Researcher: An arginine on a helix marks this site on a nuclear transport factor 2 family protein from Flavobacteriales. The binder is an antibody Fv, numbered sequentially along each chain.

Target: MKNYLLLFSLVLLTFSCNNVEQNCEVVSNGFTSTEGEQVTMGSQESVDLVMTIDRAWKKRDYEMIKSLVSDEAELSLEDGRVLTGADAFVEMIEADYQKSVVEGGGEWNWTVNYAFAVKPTSDKWGEYVNARFTGSNGIFEEWYQIKDGKLVSWTQAKRSLAPAAE

Starting design: VH: EVQLVESGGGLVQPGGSLRLSCAASGFTYSMPFDHWVRQAPGKGLEWVAGIFAYVSRIYYADSVKGRFTISADTSKNTAYLQMNSLRAEDTAVYYCARAESFALPGIEYWGQGTLVTVSS VL: DIQMTQSPSSLSASVGDRVTITCRASQDIDDELAWYQQKPGKAPKLLISWANRLQSGVPSRFSGSGSGTDFTLTISSLQPEDFATYYCQQHFKIPATFGQGTKVEIK

Backbone model:
Amino acid sequence: MKNYLLLFSLVLLTFSCNNVEQNCEVVSNGFTSTEGEQVTMGSQESVDLVMTIDRAWKKRDYEMIKSLVSDEAELSLEDGRVLTGADAFVEMIEADYQKSVVEGGGEWNWTVNYAFAVKPTSDKWGEYVNARFTGSNGIFEEWYQIKDGKLVSWTQAKRSLAPAAE
Amino acid sequence: EVQLVESGGGLVQPGGSLRLSCAASGFTYSMPFDHWVRQAPGKGLEWVAGIFAYVSRIYYADSVKGRFTISADTSKNTAYLQMNSLRAEDTAVYYCARAESFALPGIEYWGQGTLVTVSS
Amino acid sequence: DIQMTQSPSSLSASVGDRVTITCRASQDIDDELAWYQQKPGKAPKLLISWANRLQSGVPSRFSGSGSGTDFTLTISSLQPEDFATYYCQQHFKIPATFGQGTKVEIK
């Protein structure tokens, strides 16, 4: 609550509340696909959940991942495939490991560049976490939808690294 | 202010049992990773057990597996260590400790410790 | 289990000295190393996690470096309050083993 609250205190930034009248404004910016719905800052809890998934991903701790991913989760891969559910998620991770490390001889590691959460004002959607990862073969921009303490949607986009000079 | 408070230490004979409690207060974290770490007199730190209650994942050091049981009551913000079949080598100060989350595994919060003495 | 070996076991230094403590893992633990400070009769205090991420409220004279198997804690200018025992801990694999400790005495 100390330094984190001071650094990311929406109470200080969003709290334009006058003590004269009980009026408080909730700061929002942007919009969603739903008419009239606004976006505010999401929770540290959603960021923590995504970072837990990422650590379990690096460790190939599939039981941890499956406990955090909905059986109905929609998974949109950077190559256009759409998968469903926790079992498909961990199967995808294992296939990536086999291809890139076992067969390809590459390293299984990446850097988390950032992660942050946003929340539509409606309770219908839960929260969204954006995270960027830099790996050996690209930069991945990912969106995680968190609802009722679980991943319910994941979308991955990839930016390729510059081609090697000949 | 955040706080962890252990209780339940004391003197016990070999083969006996004790239950340690760790009451947490002031925390707002929803996904903490709780640990027990012990320190024998004049010795270093030894990790004993951990619980990630968010998904009910439980871990033990081999030296205590089968004899100790970690649990948590999230509604009371309390973790427990049930210690059975105690041996002289279990004599130590037992710390309860908390990492902010599974993804932030550095153990930032510690209680003051409770002494367990196993002696005839 | 991953063995964590600290060096030296103890050292004496003067206020203002640069102090280095090393920790070696028996296997590759990537960057998953934490450093703790413990004063007599007190609980440990987290200084660093992820090899080099300084914990909030820890003075900037403390720093960590390394990856793989070899890690270093550095105190750039030793202060009187830095008299303590320092422990490394790997958080790569359960059990999350500690090093045996390094006692730092102010000369």

Modeller: That is target Arg55, near both hydrophobic and charged residues. All structures and outcomes here are computed, not measured.

Researcher: What happens with heavy p.Arg57Tyr and p.Ala103Met?

Modeller: Predicted affinity is much lower. Arg57 forms a salt bridge with target Asp61 and lies against Met64, while heavy Ala103 touches target Met51. The variant has no reliable pose, so lost charge and added bulk are both possible causes.

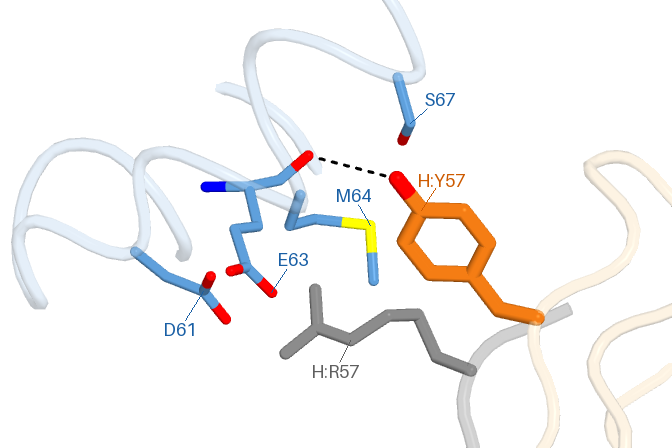
Heavy p.Arg57Tyr near target Asp61 and Met64, with the old side chain gray, the new one orange and target residues blue. Here and below, any dashes link polar atoms that lie close in one sampled model; the text counts only contacts that most of the models share.

Researcher: And heavy p.Ser30Phe with p.Ala103Trp?

Modeller: They are predicted to be tolerated, with little change. Phe30 touches target Glu45 but loses serine's hydrogen bond. Heavy Trp103 keeps target Met51 and adds packing and a hydrogen bond to Asp48. Gain and loss may cancel, and the starting design stays.

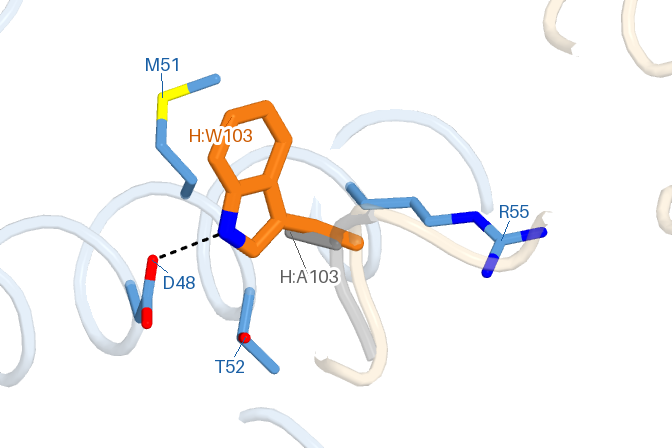
Heavy p.Ala103Trp near target Asp48 and Met51.

Researcher: What about heavy p.Phe52Ser and p.Tyr59Leu?

Modeller: These are predicted to destabilize the complex greatly. In CDR-H2, Phe52 rests on target Thr52 and Met64, whereas heavy Tyr59 only grazes that methionine. The variant cannot be placed confidently, perhaps because serine leaves a hydrophobic gap.

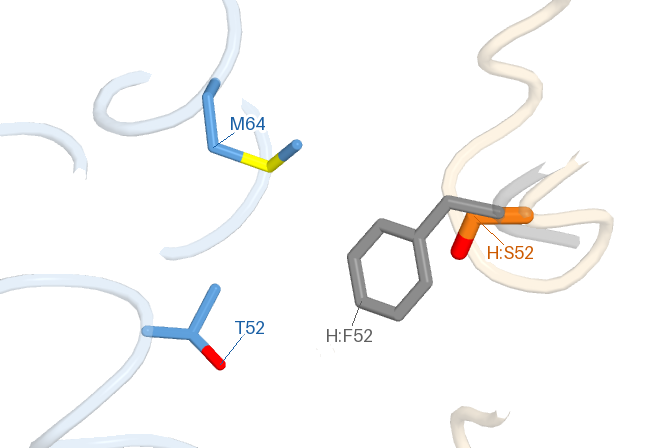
Heavy p.Phe52Ser, laid onto the earlier pose, near target Thr52 and Met64.

Researcher: How do heavy p.Leu104Thr and light p.His91Trp fare?

Modeller: Predicted affinity is higher, and both enter the working design. Neither residue at heavy 104 touches the target steadily, and light Trp91 keeps histidine's backbone hydrogen bond to target Arg55. Elsewhere, heavy Tyr29 gains packing on target Glu45 and Asp48, hydrogen-bonding to the latter, while heavy Phe102 and Pro105 give up interactions with target Arg55. The benefit may be indirect, and neither replacement can be singled out.

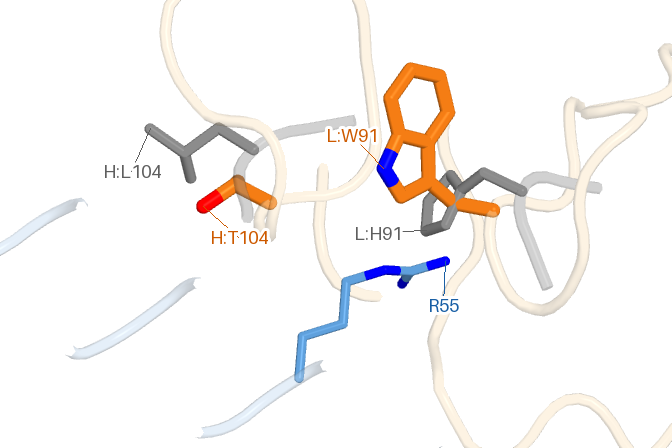
Light p.His91Trp and heavy p.Leu104Thr, with target Arg55.

Researcher: And heavy p.Tyr29Glu with p.Ala103Glu?

Modeller: The pair is predicted to be severely damaging, with no dependable pose. Tyr29 lies against target Glu45 and Asp48, which could repel glutamate. Heavy Ala103 touches target Met51 and Arg55, where a partly buried charge might be costly despite the arginine.

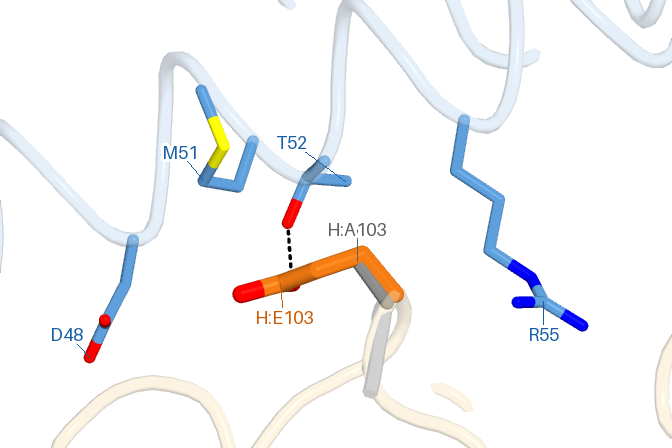
Heavy p.Ala103Glu near target Asp48, Met51 and Arg55.

Researcher: What do heavy p.Tyr29Met and p.Ser30Arg do?

Modeller: Predicted affinity is lower. Met29 holds none of tyrosine's contacts steadily, and Arg30 trades serine's hydrogen bond to target Glu45 for packing. No salt bridge appears despite the opposite charges.

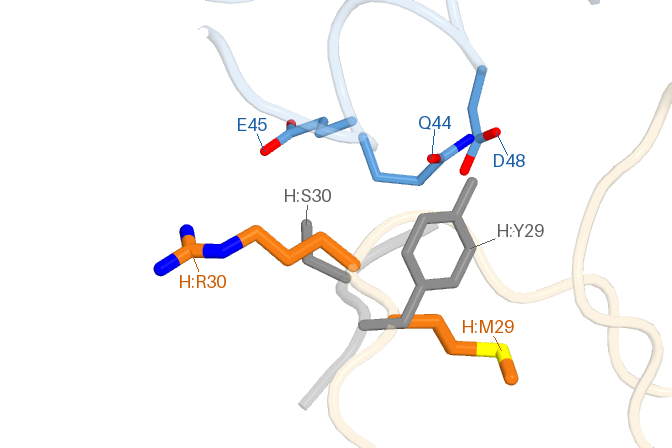
Heavy p.Tyr29Met and p.Ser30Arg near target Glu45 and Asp48.

Researcher: And heavy p.Ser30Asn with p.Phe102Gly?

Modeller: They are predicted to strongly destabilize the complex, leaving its arrangement uncertain. Ser30 hydrogen-bonds to target Glu45, and heavy Phe102, in CDR-H3, covers target Thr52, Arg55 and Met64. Glycine removes that cover and could loosen the loop, though asparagine may contribute too.

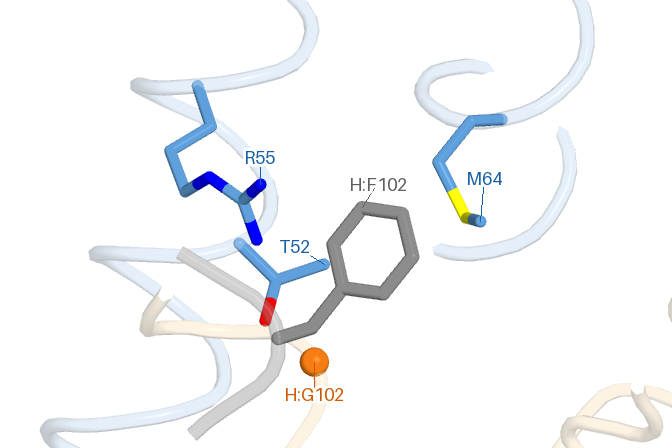
Heavy p.Phe102Gly near target Thr52, Arg55 and Met64.

Researcher: How about heavy p.Tyr54Ser and p.Val55Gly?

Modeller: Predicted affinity is far lower, and no credible pose emerges. Tyr54 sits against target Leu49 and Leu68 and hydrogen-bonds to the Gly149 backbone. Heavy Val55 meets target Met64, Ser67 and Leu68. Shrinking both probably uncovers this largely hydrophobic patch.

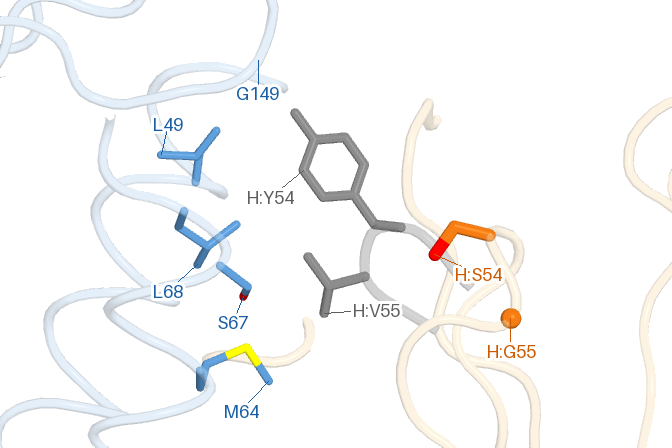
Heavy p.Tyr54Ser and p.Val55Gly, laid onto the earlier pose, near target Leu49, Met64 and Leu68.

Researcher: And heavy p.Tyr29Ser with p.Phe52Ile?

Modeller: These are predicted to be very damaging, with the binder's placement unresolved. Serine is probably too short to reproduce tyrosine's hydrogen bond to target Asp48. Isoleucine stays hydrophobic, but its branched shape may fit target Thr52 and Met64 less well than a flat ring.

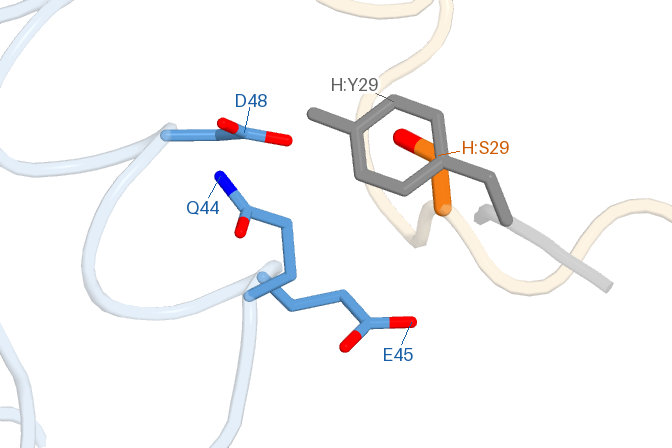
Heavy p.Tyr29Ser near target Glu45 and Asp48.

Researcher: What comes of heavy p.Tyr29Arg and p.Tyr59His?

Modeller: Much lower predicted affinity, without a trustworthy pose. Heavy Tyr59 only brushes target Met64, though it could support its own loop. Arginine complements target Glu45 and Asp48 in charge, but may not replace the packing of heavy Tyr29.

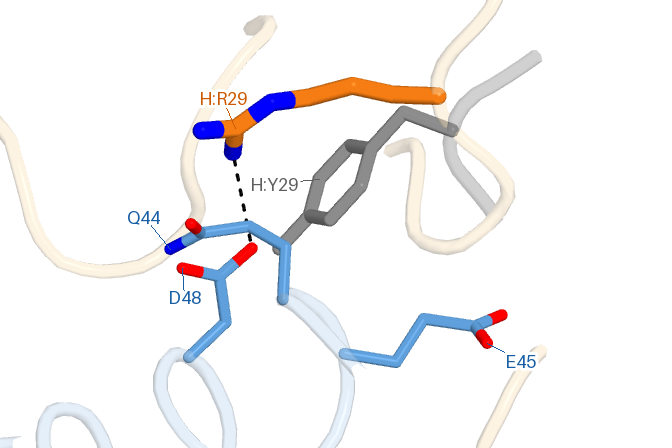
Heavy p.Tyr29Arg near target Glu45 and Asp48.

Researcher: And heavy p.Tyr29Leu with p.Glu100Gln?

Modeller: The variant is predicted to destabilize the complex sharply, and its pose is unclear. Leucine cannot supply tyrosine's hydrogen bond to target Asp48. Heavy Glu100 scarcely reaches that aspartate, so contacts say little about its share.

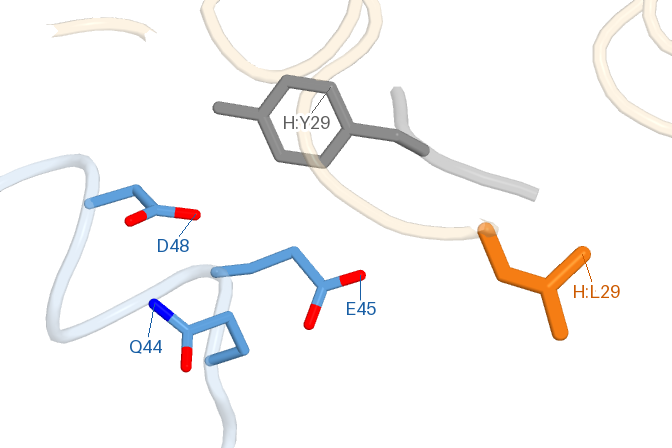
Heavy p.Tyr29Leu near target Glu45 and Asp48.

Researcher: What about heavy p.Phe102Gln and light p.Asp30Ile?

Modeller: Predicted affinity is far lower, with no convincing placement. Light Asp30 only skims target Asn109, although its charge may matter. Glutamine, like glycine earlier, removes the ring covering target Thr52, Arg55 and Met64, a plausible shared cause.

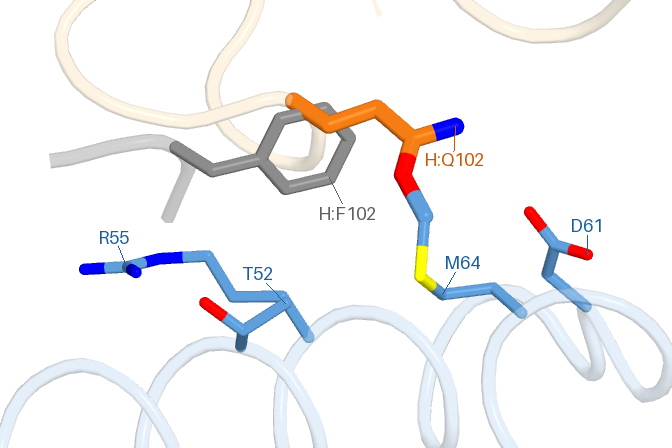
Heavy p.Phe102Gln near target Thr52, Arg55 and Met64.

Researcher: And light p.Phe92Trp with p.Ile94Gln?

Modeller: They are predicted to be advantageous, and both join the working design. In CDR-L3, Trp92 keeps phenylalanine's packing and backbone hydrogen bond with target Lys59 and also reaches Lys58. Its broader ring plausibly suits the lysines' hydrocarbon stems. Light 94 has no steady contact before or after, but its replacement may still contribute.

Light Asp30 gains salt bridges to target Arg55 and Lys58, and heavy Tyr29 reaches target Gln44. Meanwhile, heavy Phe52 leaves target Thr52, and heavy Phe102 and light Trp91 lose their contacts with target Arg55.

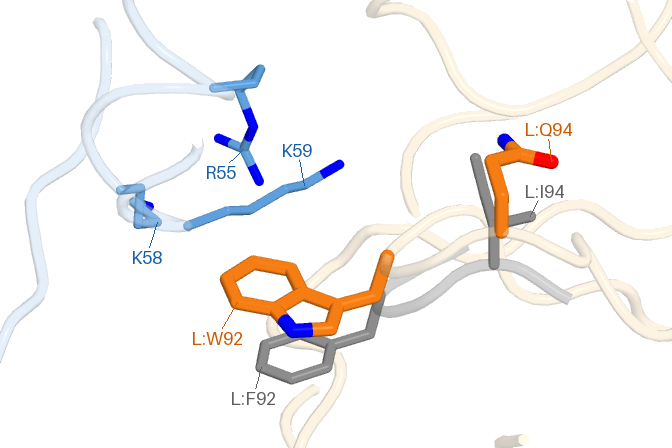
Light p.Phe92Trp and p.Ile94Gln, with target Arg55, Lys58 and Lys59.

Researcher: How do heavy p.Tyr54Lys and light p.Trp92Val compare?

Modeller: Predicted affinity is much lower. Heavy Lys54 retains target Leu68 and Gly149 but loses Leu49. Light Val92 keeps its backbone bond to target Lys59 but packs on neither lysine. Light Asp30's salt bridges and heavy Tyr29's contact with target Gln44 vanish, although light Trp91 regains target Arg55. Hydrogen bonds to or from the backbone apparently cannot make up for these losses.

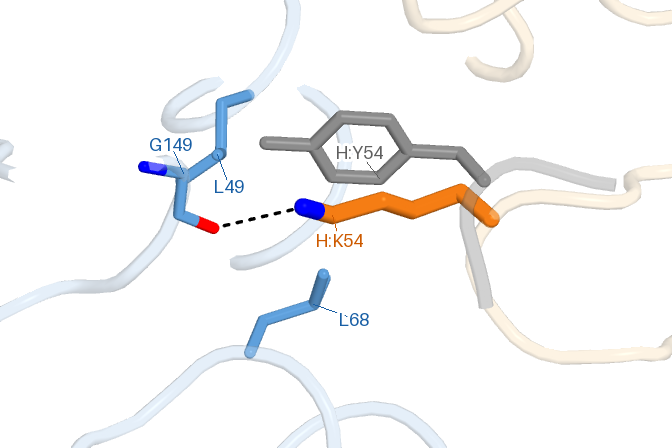
Heavy p.Tyr54Lys near target Leu49, Leu68 and Gly149.

Researcher: And heavy p.Thr28Leu with p.Tyr29Thr?

Modeller: These are predicted to be damaging. Thr28 hardly meets target Glu45, but heavy Tyr29 spans target Gln44, Glu45 and Asp48, and neither new residue makes steady contact. Heavy Ser30 also loses its backbone bond to target Glu45, and light Glu32 its packing on target Arg55.

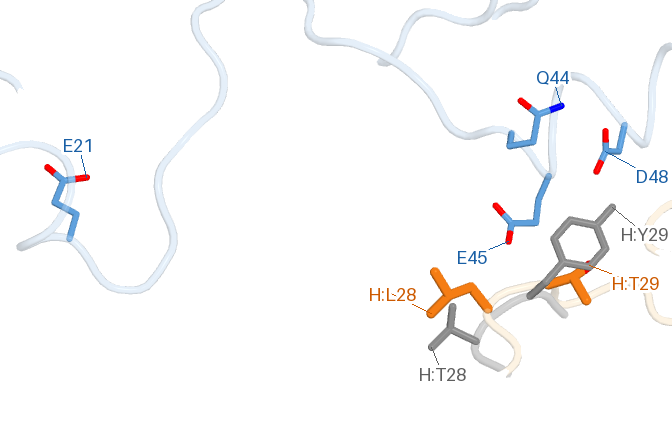
Heavy p.Tyr29Thr and p.Thr28Leu near target Gln44, Glu45 and Asp48.

Researcher: Which design is best overall?

Modeller: The one carrying heavy p.Leu104Thr and light p.His91Trp, p.Phe92Trp and p.Ile94Gln. Its predicted affinity is much higher than at the start, and its interface is modelled confidently.

Final design: VH: EVQLVESGGGLVQPGGSLRLSCAASGFTYSMPFDHWVRQAPGKGLEWVAGIFAYVSRIYYADSVKGRFTISADTSKNTAYLQMNSLRAEDTAVYYCARAESFATPGIEYWGQGTLVTVSS VL: DIQMTQSPSSLSASVGDRVTITCRASQDIDDELAWYQQKPGKAPKLLISWANRLQSGVPSRFSGSGSGTDFTLTISSLQPEDFATYYCQQWWKQPATFGQGTKVEIK

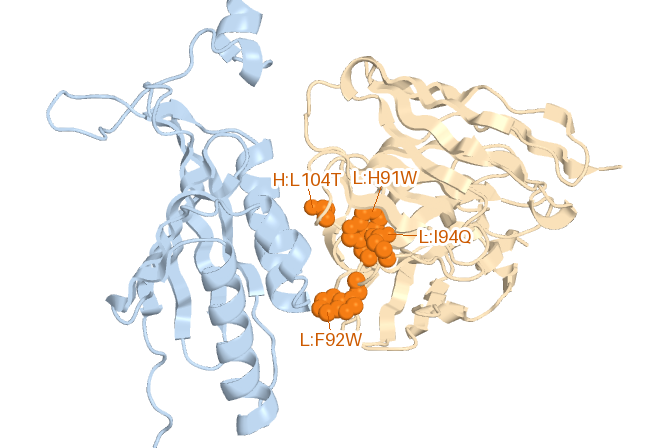
The final complex, target pale blue and binder pale orange, with side chains that differ from the start as orange spheres.

Researcher: What does this target want from a binder?

Modeller: The predictions favor aromatics at heavy 52, 54 and 102, plus valine at heavy 55, over target Leu49, Thr52, Met64 and Leu68. At target Glu45 and Asp48, they favor heavy Tyr29, which both packs and hydrogen-bonds, beside heavy Ser30. Target Arg55, Lys58 and Lys59 suit the acidic light Asp30, Asp31 and Glu32, with tryptophans at light 50, 91 and 92.

They argue against shrinking the aromatics or making them polar, and every variant replacing heavy Tyr29 fares worse, whatever its charge. Since all replacements come in pairs, these individual preferences remain inferences.